Interviewer: A tyrosine on the target has side chains from both helices of a 68-residue minibinder gathered around it. That target is a CdiI immunity protein domain-containing protein from Variovorax, possibly just one domain of it.

The target sequence is: MKRYELIENLTEVYFGQDYDYFGETGAEIMAEYRKACTPAELEALRVEIVDFMRSHPDLETDFPRRFERPAQPEDFGSTIREFLESVLAALK

The starting binder is: SPFDHLTKEEVQALIKELEPIEAAAREAIRQLRQQLKEKGEDNKELNAALAAAKQKLGITMKMIFHAQ

Predicted starting complex, target first:
Amino acid sequence: MKRYELIENLTEVYFGQDYDYFGETGAEIMAEYRKACTPAELEALRVEIVDFMRSHPDLETDFPRRFERPAQPEDFGSTIREFLESVLAALK
Amino acid sequence: SPFDHLTKEEVQALIKELEPIEAAAREAIRQLRQQLKEKGEDNKELNAALAAAKQKLGITMKMIFHAQ
């Protein structure tokens, strides 16, 4: 399995160029994401995000190098750290 | 990947079947949004259909993502 595959799916599909098909806010987009995932996949995504943030202290440089820059609705902030923390909050 | 048991030929066939489903879901979302603007954003049947179309889009795009 490719490392961080779930983060890649999240950013490419749900927070990609066509993010507004899923919703106007990050919370709405995450609601659609959860409908498409099993509880095990949601837990795995949470683990991937925590692992990435722990392993990459300079998120603003390292995240966009590894993944496409996510579309960020206003409720999900303006930095990668804010984006990832908002995703984690939505997974609770 | 949930498709690890498939041959490359079977994966390609799956993607070919999923792409028109993805396109149809996108079109349904566009049409339902326009209908909601015309008939009222509170319309329960149209909102349920929109939610279903969004879920179908998400699941379909996820399947394509994992198949590639």

How do the two fit together?

Designer: The tyrosine is the target's Tyr21. The binder's first helix lies against it and nearby Asp18, while the second runs past the target's Tyr21 and Phe22 toward Ala36, Val13 and several glutamates. All structures here are predictions, and every outcome is computed from them rather than measured. Each trial makes one substitution in the working design, meaning the best variant so far.

Interviewer: The binder's Leu57, in the second helix, rests against the target's Tyr21 and Phe22. What does L57Y do?

Designer: It is predicted to be severely damaging, and the variant has no reliable bound pose. Tyrosine is larger and more polar than leucine, so it may not fit beside the two rings. The starting sequence remains the working design.

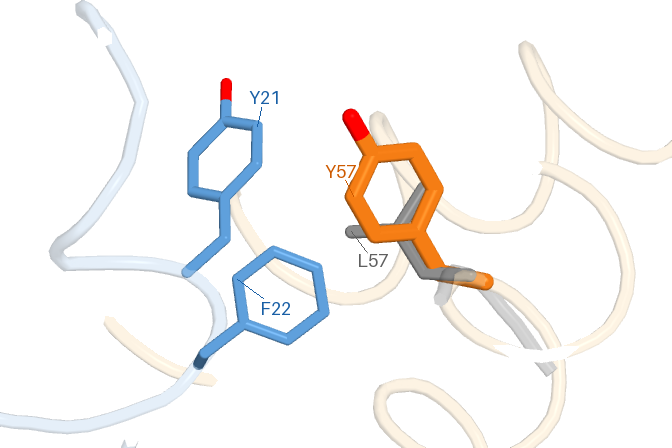
L57Y beside the target's Tyr21 and Phe22, with the old side chain gray, the new one orange and target residues blue. In every panel, a dashed line is a polar contact in that particular model; the description keeps to bonds found in a majority of the models.

Interviewer: Further along that helix, Phe65 lies across the target's Glu5, Glu8, Asn9 and Glu12. How does F65K fare?

Designer: It is predicted to be neutral. The lysine only grazes the target's Glu12 and Val13, forming no salt bridge despite the acidic surroundings. The ring appears dispensable, but with nothing gained, Phe65 stays.

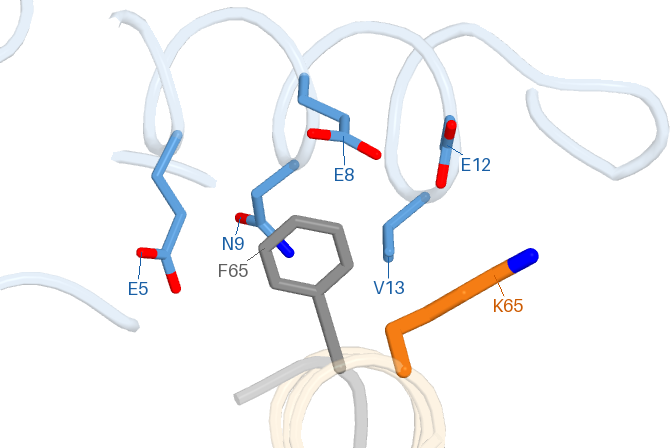
F65K with the target's Glu5, Glu8, Asn9, Glu12 and Val13.

Interviewer: What about L57I, which puts an isomer in place of the leucine touching the target's Tyr21 and Phe22?

Designer: Predicted affinity is far lower, and the binder cannot be placed with confidence. Isoleucine is similarly hydrophobic but branches closer to the backbone. Together with the tyrosine result, that suggests this position depends on leucine's particular shape, and Leu57 is kept.

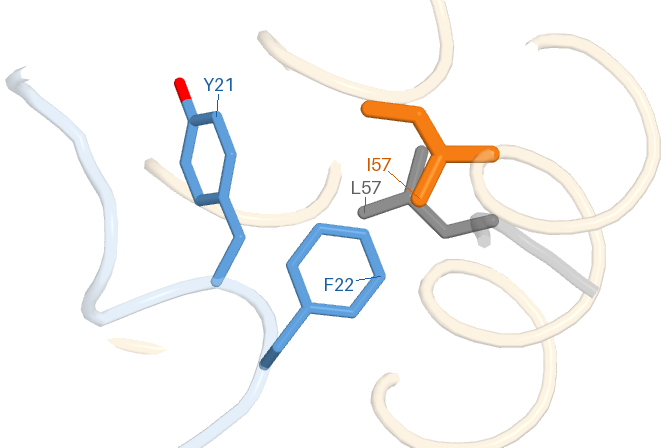
L57I next to the target's Tyr21 and Phe22.

Interviewer: Lys62, in the binder's second helix, forms a salt bridge with the target's Glu41 and a hydrogen bond to the backbone of its Ala36. What happens with K62H?

Designer: The variant is expected to be a much weaker binder, so Lys62 stays. No dependable pose emerges. Histidine is shorter and mostly uncharged, so it probably cannot reproduce the interactions of lysine's terminal amine.

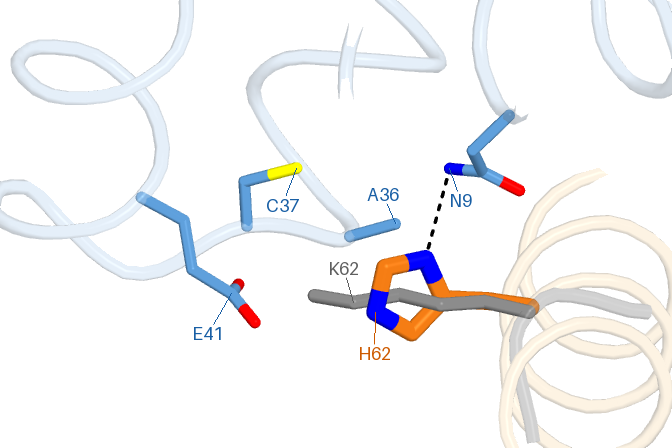
K62H among the target's Asn9, Ala36, Cys37 and Glu41.

Interviewer: In the binder's first helix, Ile29 sits against the target's Tyr21. How does I29R compare?

Designer: It is far inferior by the score and is dropped. The bound arrangement becomes uncertain, so I can only infer that a long, charged side chain is a poor replacement for a compact hydrophobic one against this ring.

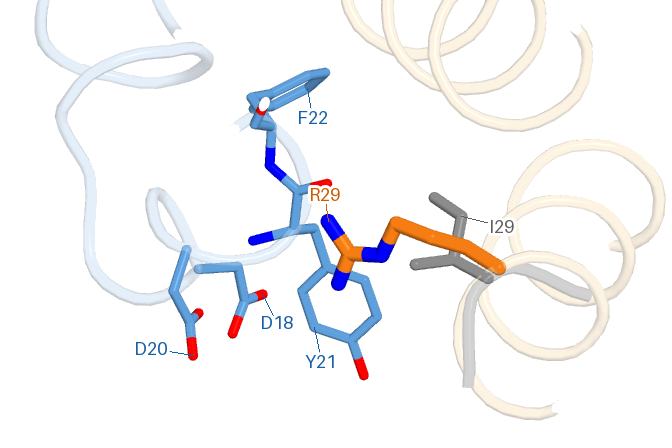
I29R laid onto the earlier design's pose, with the target's Asp18, Asp20, Tyr21 and Phe22.

Interviewer: One turn earlier, Arg26 contacts the target's Tyr21 and Asp18, making a salt bridge with the latter. What does R26K give?

Designer: It is predicted to be highly advantageous, and this variant becomes the working design. Lysine keeps both contacts and the salt bridge. The binder's Glu22 also comes close to the target's Asp18, a pairing of like charges that would not normally help. The contacts therefore don't explain the gain, though lysine's smaller charged tip may fit more easily.

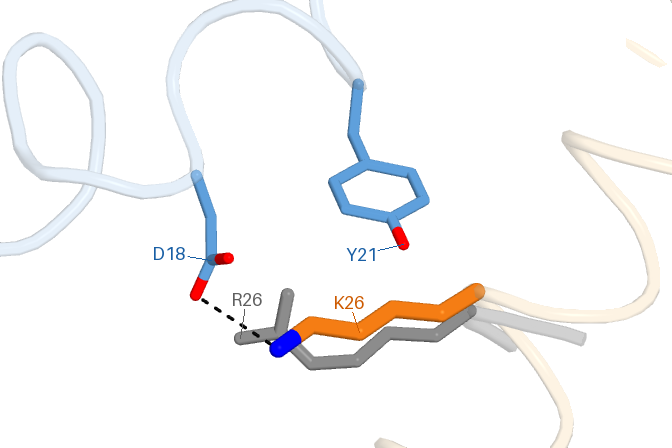
R26K beside the target's Asp18 and Tyr21.

Interviewer: Glu17, also in the first helix, has no consistent contact with the target. What is the effect of E17V?

Designer: Predicted affinity is essentially unchanged. Valine finds no steady partner either, as seems reasonable for a position away from the interface. The substitution is not carried forward.

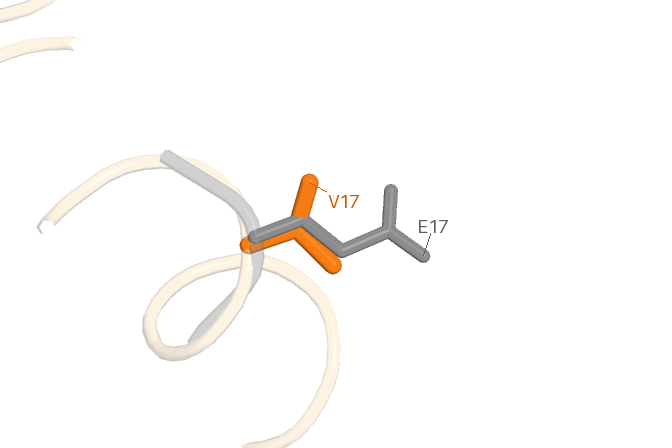
E17V, with no target residue close enough to be drawn.

Interviewer: The binder's Lys26 now pairs with the target's Asp18 and leans on its Tyr21. What about K26V?

Designer: That is predicted to be strongly deleterious. Valine still touches Tyr21 but loses Asp18 altogether. The binder's Glu22 is no longer near that aspartate, yet any relief of repulsion seems too small to offset the lost salt bridge and packing. Lys26 stays.

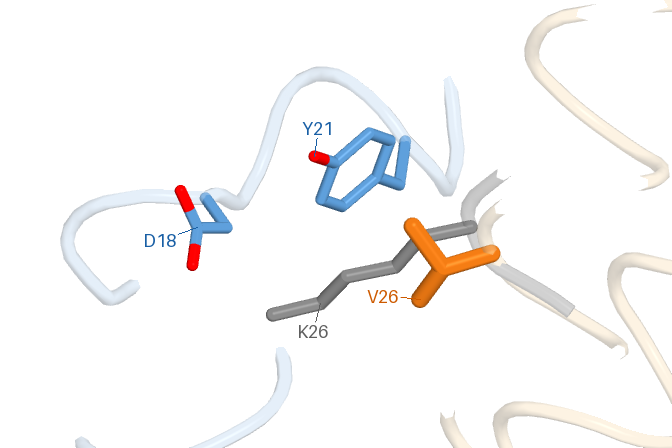
K26V with the target's Asp18 and Tyr21.

Interviewer: I29Y puts an aromatic ring where the binder's isoleucine meets the target's Tyr21. How does it do?

Designer: Its predicted affinity is much lower, with no trustworthy pose. Aromatic rings can stack, but they need room and a suitable angle. Since both tyrosine and arginine fare badly, the space probably suits something smaller and nonpolar, and Ile29 is retained.

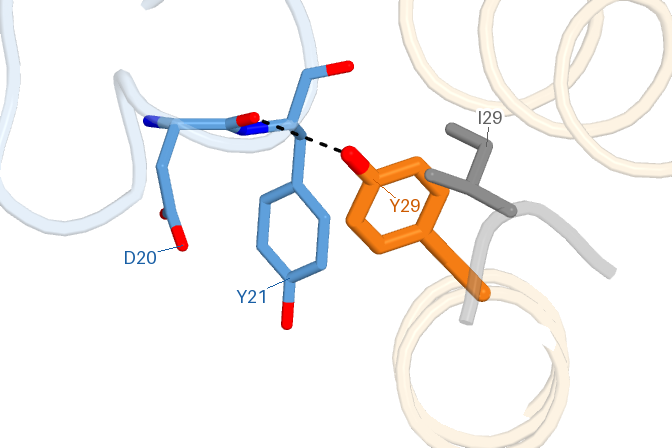
I29Y near the target's Asp20 and Tyr21.

Interviewer: Next door in the binder, Arg30 makes a hydrogen bond to the target's Tyr21. What comes of reversing its charge with R30D?

Designer: It is predicted to be tolerated, though without a gain, so Arg30 remains. Aspartate hardly reaches Tyr21, while the binder's Gln55 and Ile59 settle against the target's Lys35 and Ala36, respectively. Either the hydrogen bond matters little or those contacts compensate.

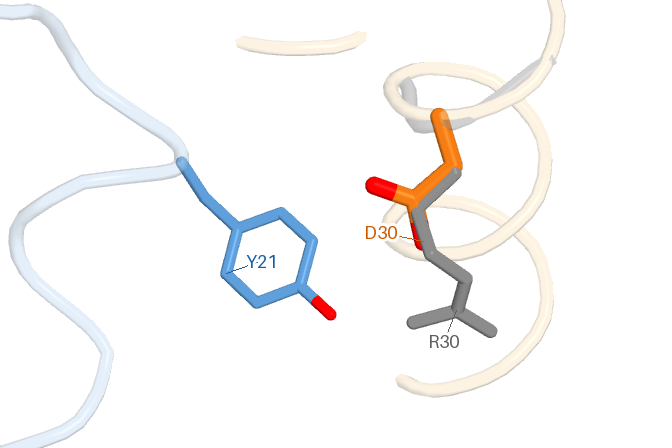
R30D beside the target's Tyr21.

Interviewer: In the binder's second helix, Lys54 lies along the target's Phe22 and Glu32 and donates a hydrogen bond to the Phe22 backbone. And K54H?

Designer: By the score it is greatly inferior, so Lys54 is kept. Histidine touches the same two residues but bonds to the backbone of the target's Tyr21 instead. Elsewhere, the binder's Gln55 gains a hydrogen bond to the backbone of the target's Lys35, and the binder's Phe65 loses the target's Glu5. Lysine's reach, and its positive charge near Glu32, may be what histidine cannot supply.

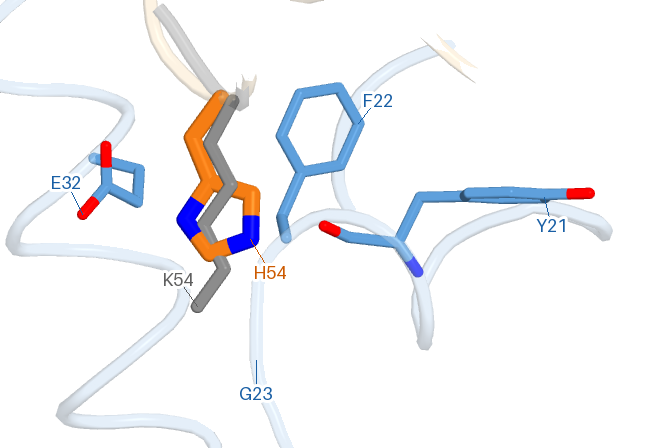
K54H with the target's Tyr21, Phe22, Gly23 and Glu32.

Interviewer: Met61, on that same helix, nestles against the target's Val13 and Phe22. What does M61R do?

Designer: A far weaker binder is expected, and the working design is unchanged. Arginine keeps Val13, which the binder's Phe65 now touches too, but it loses Phe22. That loss, along with placing a charge against a hydrophobic patch, is the likely cost.

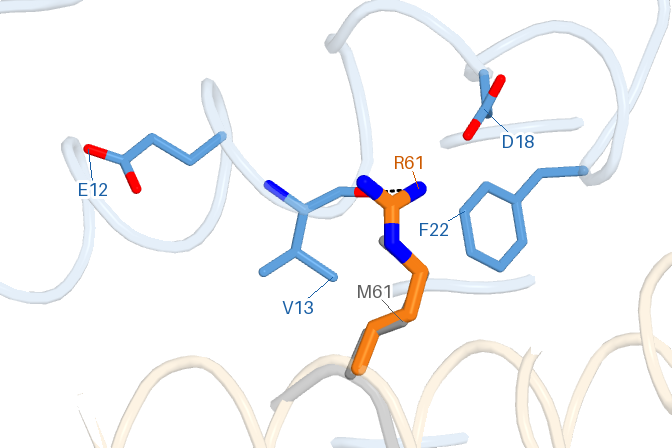
M61R among the target's Glu12, Val13, Asp18 and Phe22.

Interviewer: And M61I, which offers the target's Val13 and Phe22 a different hydrophobic partner in place of that methionine?

Designer: It too is predicted to be very damaging. Isoleucine reaches Val13 but not Phe22, so charge cannot be the whole story at this position. Both replacements lose the same ring, which suggests that methionine's flexible, nonpolar chain is valuable for spanning the two residues. Met61 stays.

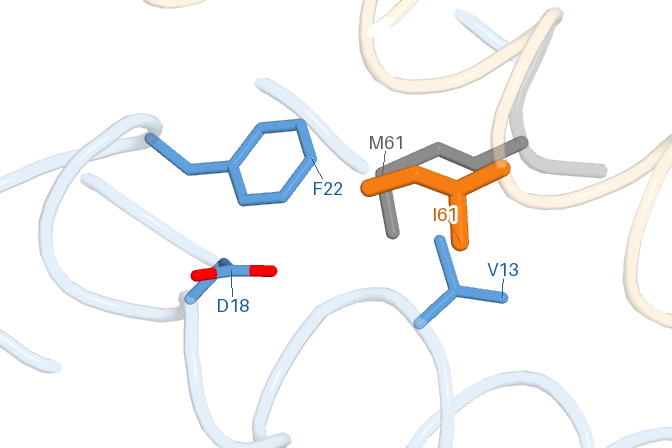
M61I with the target's Val13, Asp18 and Phe22.

Interviewer: Near the end of the binder's second helix, His66 touches the target's Glu5 and hydrogen-bonds to it. How does H66N compare?

Designer: The two are about level by the score, so His66 is kept. Asparagine only brushes Glu5, which implies that this hydrogen bond contributes little.

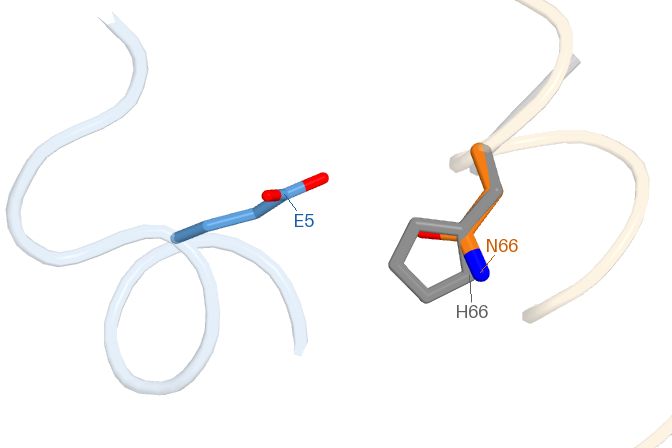
H66N next to the target's Glu5.

Interviewer: Gln55, in the second helix of the working design, makes only glancing contact with the target's Glu32 and Lys35. What happens with Q55L?

Designer: It is predicted to be beneficial and joins R26K in the working design. Leucine rests against the target's Lys35 and Ala36. A lysine has a hydrocarbon stem beneath its charge, and with alanine's methyl group that probably makes a small nonpolar surface better suited to leucine than to glutamine.

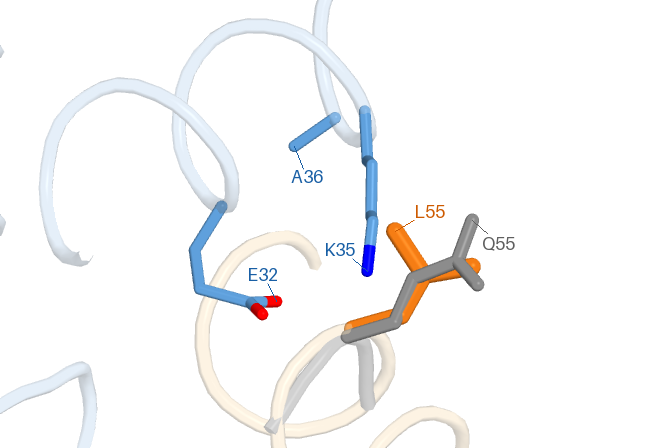
Q55L beside the target's Glu32, Lys35 and Ala36.

Interviewer: R30A trims the binder's arginine that hydrogen-bonds to the target's Tyr21 down to a methyl group. What follows?

Designer: Predicted affinity stays about the same. Alanine has no lasting contact with the target, and no compensating contacts appear, which strengthens the inference that this hydrogen bond is dispensable. The working design keeps Arg30.

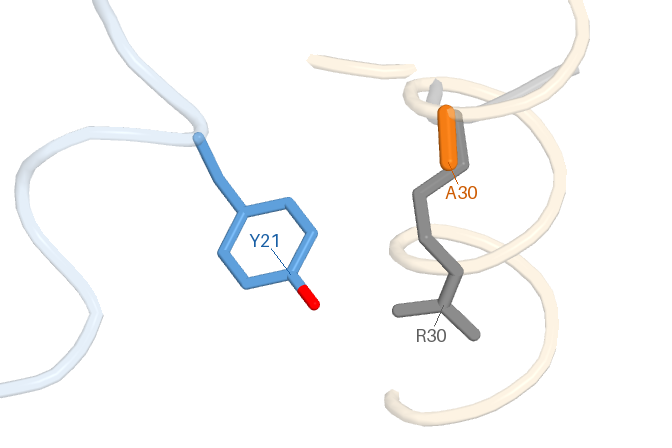
R30A with the target's Tyr21.

Interviewer: His5 sits in a loop near the binder's amino terminus, without a regular partner on the target. What about H5F?

Designer: It is predicted to be neutral and is not adopted. Phenylalanine makes no stable contact either, so the added hydrophobic surface presumably has nothing on the target to cover.

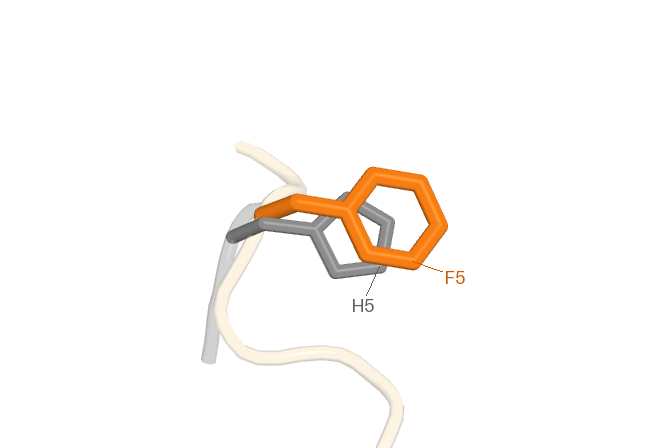
H5F, with no target residue near enough to be shown.

Interviewer: H66R puts a positive charge where the binder's histidine bonds to the target's Glu5. How does that fare?

Designer: It is predicted to be tolerated, with no clear advantage, so His66 stays. Arginine gives up Glu5 and forms a salt bridge with the target's Glu41. That could be an even trade, although the asparagine result suggests that this position simply has little influence.

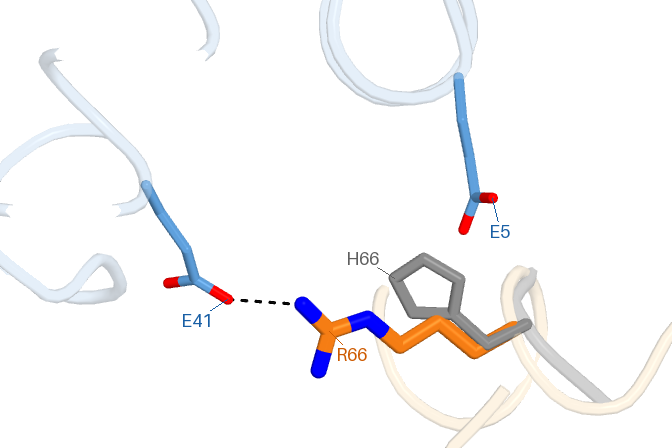
H66R with the target's Glu5 and Glu41.

Interviewer: The binder's Lys26 lies against the target's Asp18 and Tyr21, with its salt bridge to the aspartate. What does K26L do?

Designer: The variant is expected to be a weaker binder, and Lys26 is retained. Leucine touches both residues but cannot form the salt bridge, and the binder's Leu57 loses contact with Tyr21. The penalty is milder than valine's, although that comparison uses an earlier working design. Both reach and positive charge seem to count here.

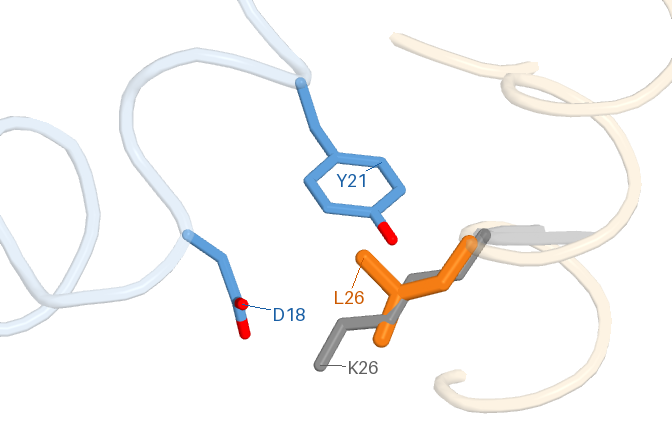
K26L beside the target's Asp18 and Tyr21.

Interviewer: Which variant ranks highest overall?

Designer: R26K+Q55L. Its predicted affinity is far higher than that of the starting binder, and its interface is modelled with confidence.

Its sequence is: SPFDHLTKEEVQALIKELEPIEAAAKEAIRQLRQQLKEKGEDNKELNAALAAAKLKLGITMKMIFHAQ

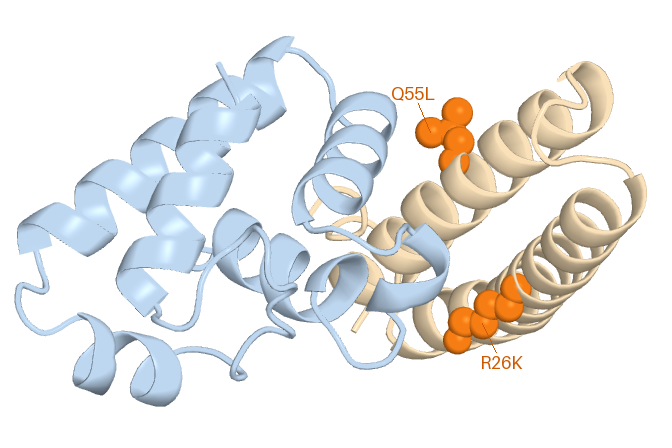
The whole R26K+Q55L complex, with the target pale blue, the binder pale orange and the side chains that differ from the start as orange spheres.

Interviewer: What does this target want from a binder?

Designer: The predictions favor closely fitted nonpolar side chains around the target's Tyr21 and Phe22. The binder's Ile29 meets the tyrosine, its Leu57 meets both rings, and its Met61 spans from the phenylalanine to the target's Val13. Leucine at binder position 55 adds packing against the target's Lys35 and Ala36.

They also favor lysines around that core. The binder's Lys26 pairs with the target's Asp18 and is much preferred to arginine, its Lys54 reaches the target's Glu32 and Phe22 backbone, and its Lys62 links the target's Glu41 and Ala36 backbone. The binder's Arg33 bonds to the backbone of the target's Asp20 and Tyr21, but no trial tests its importance.

On the binder, the predictions argue against bulky or charged residues at 29, tyrosine or isoleucine at 57, arginine or isoleucine at 61, histidine at 54 or 62, and nonpolar residues at 26. Positions 5, 17, 30, 65 and 66 accept the substitutions tried with little predicted effect, so they appear to leave the most freedom.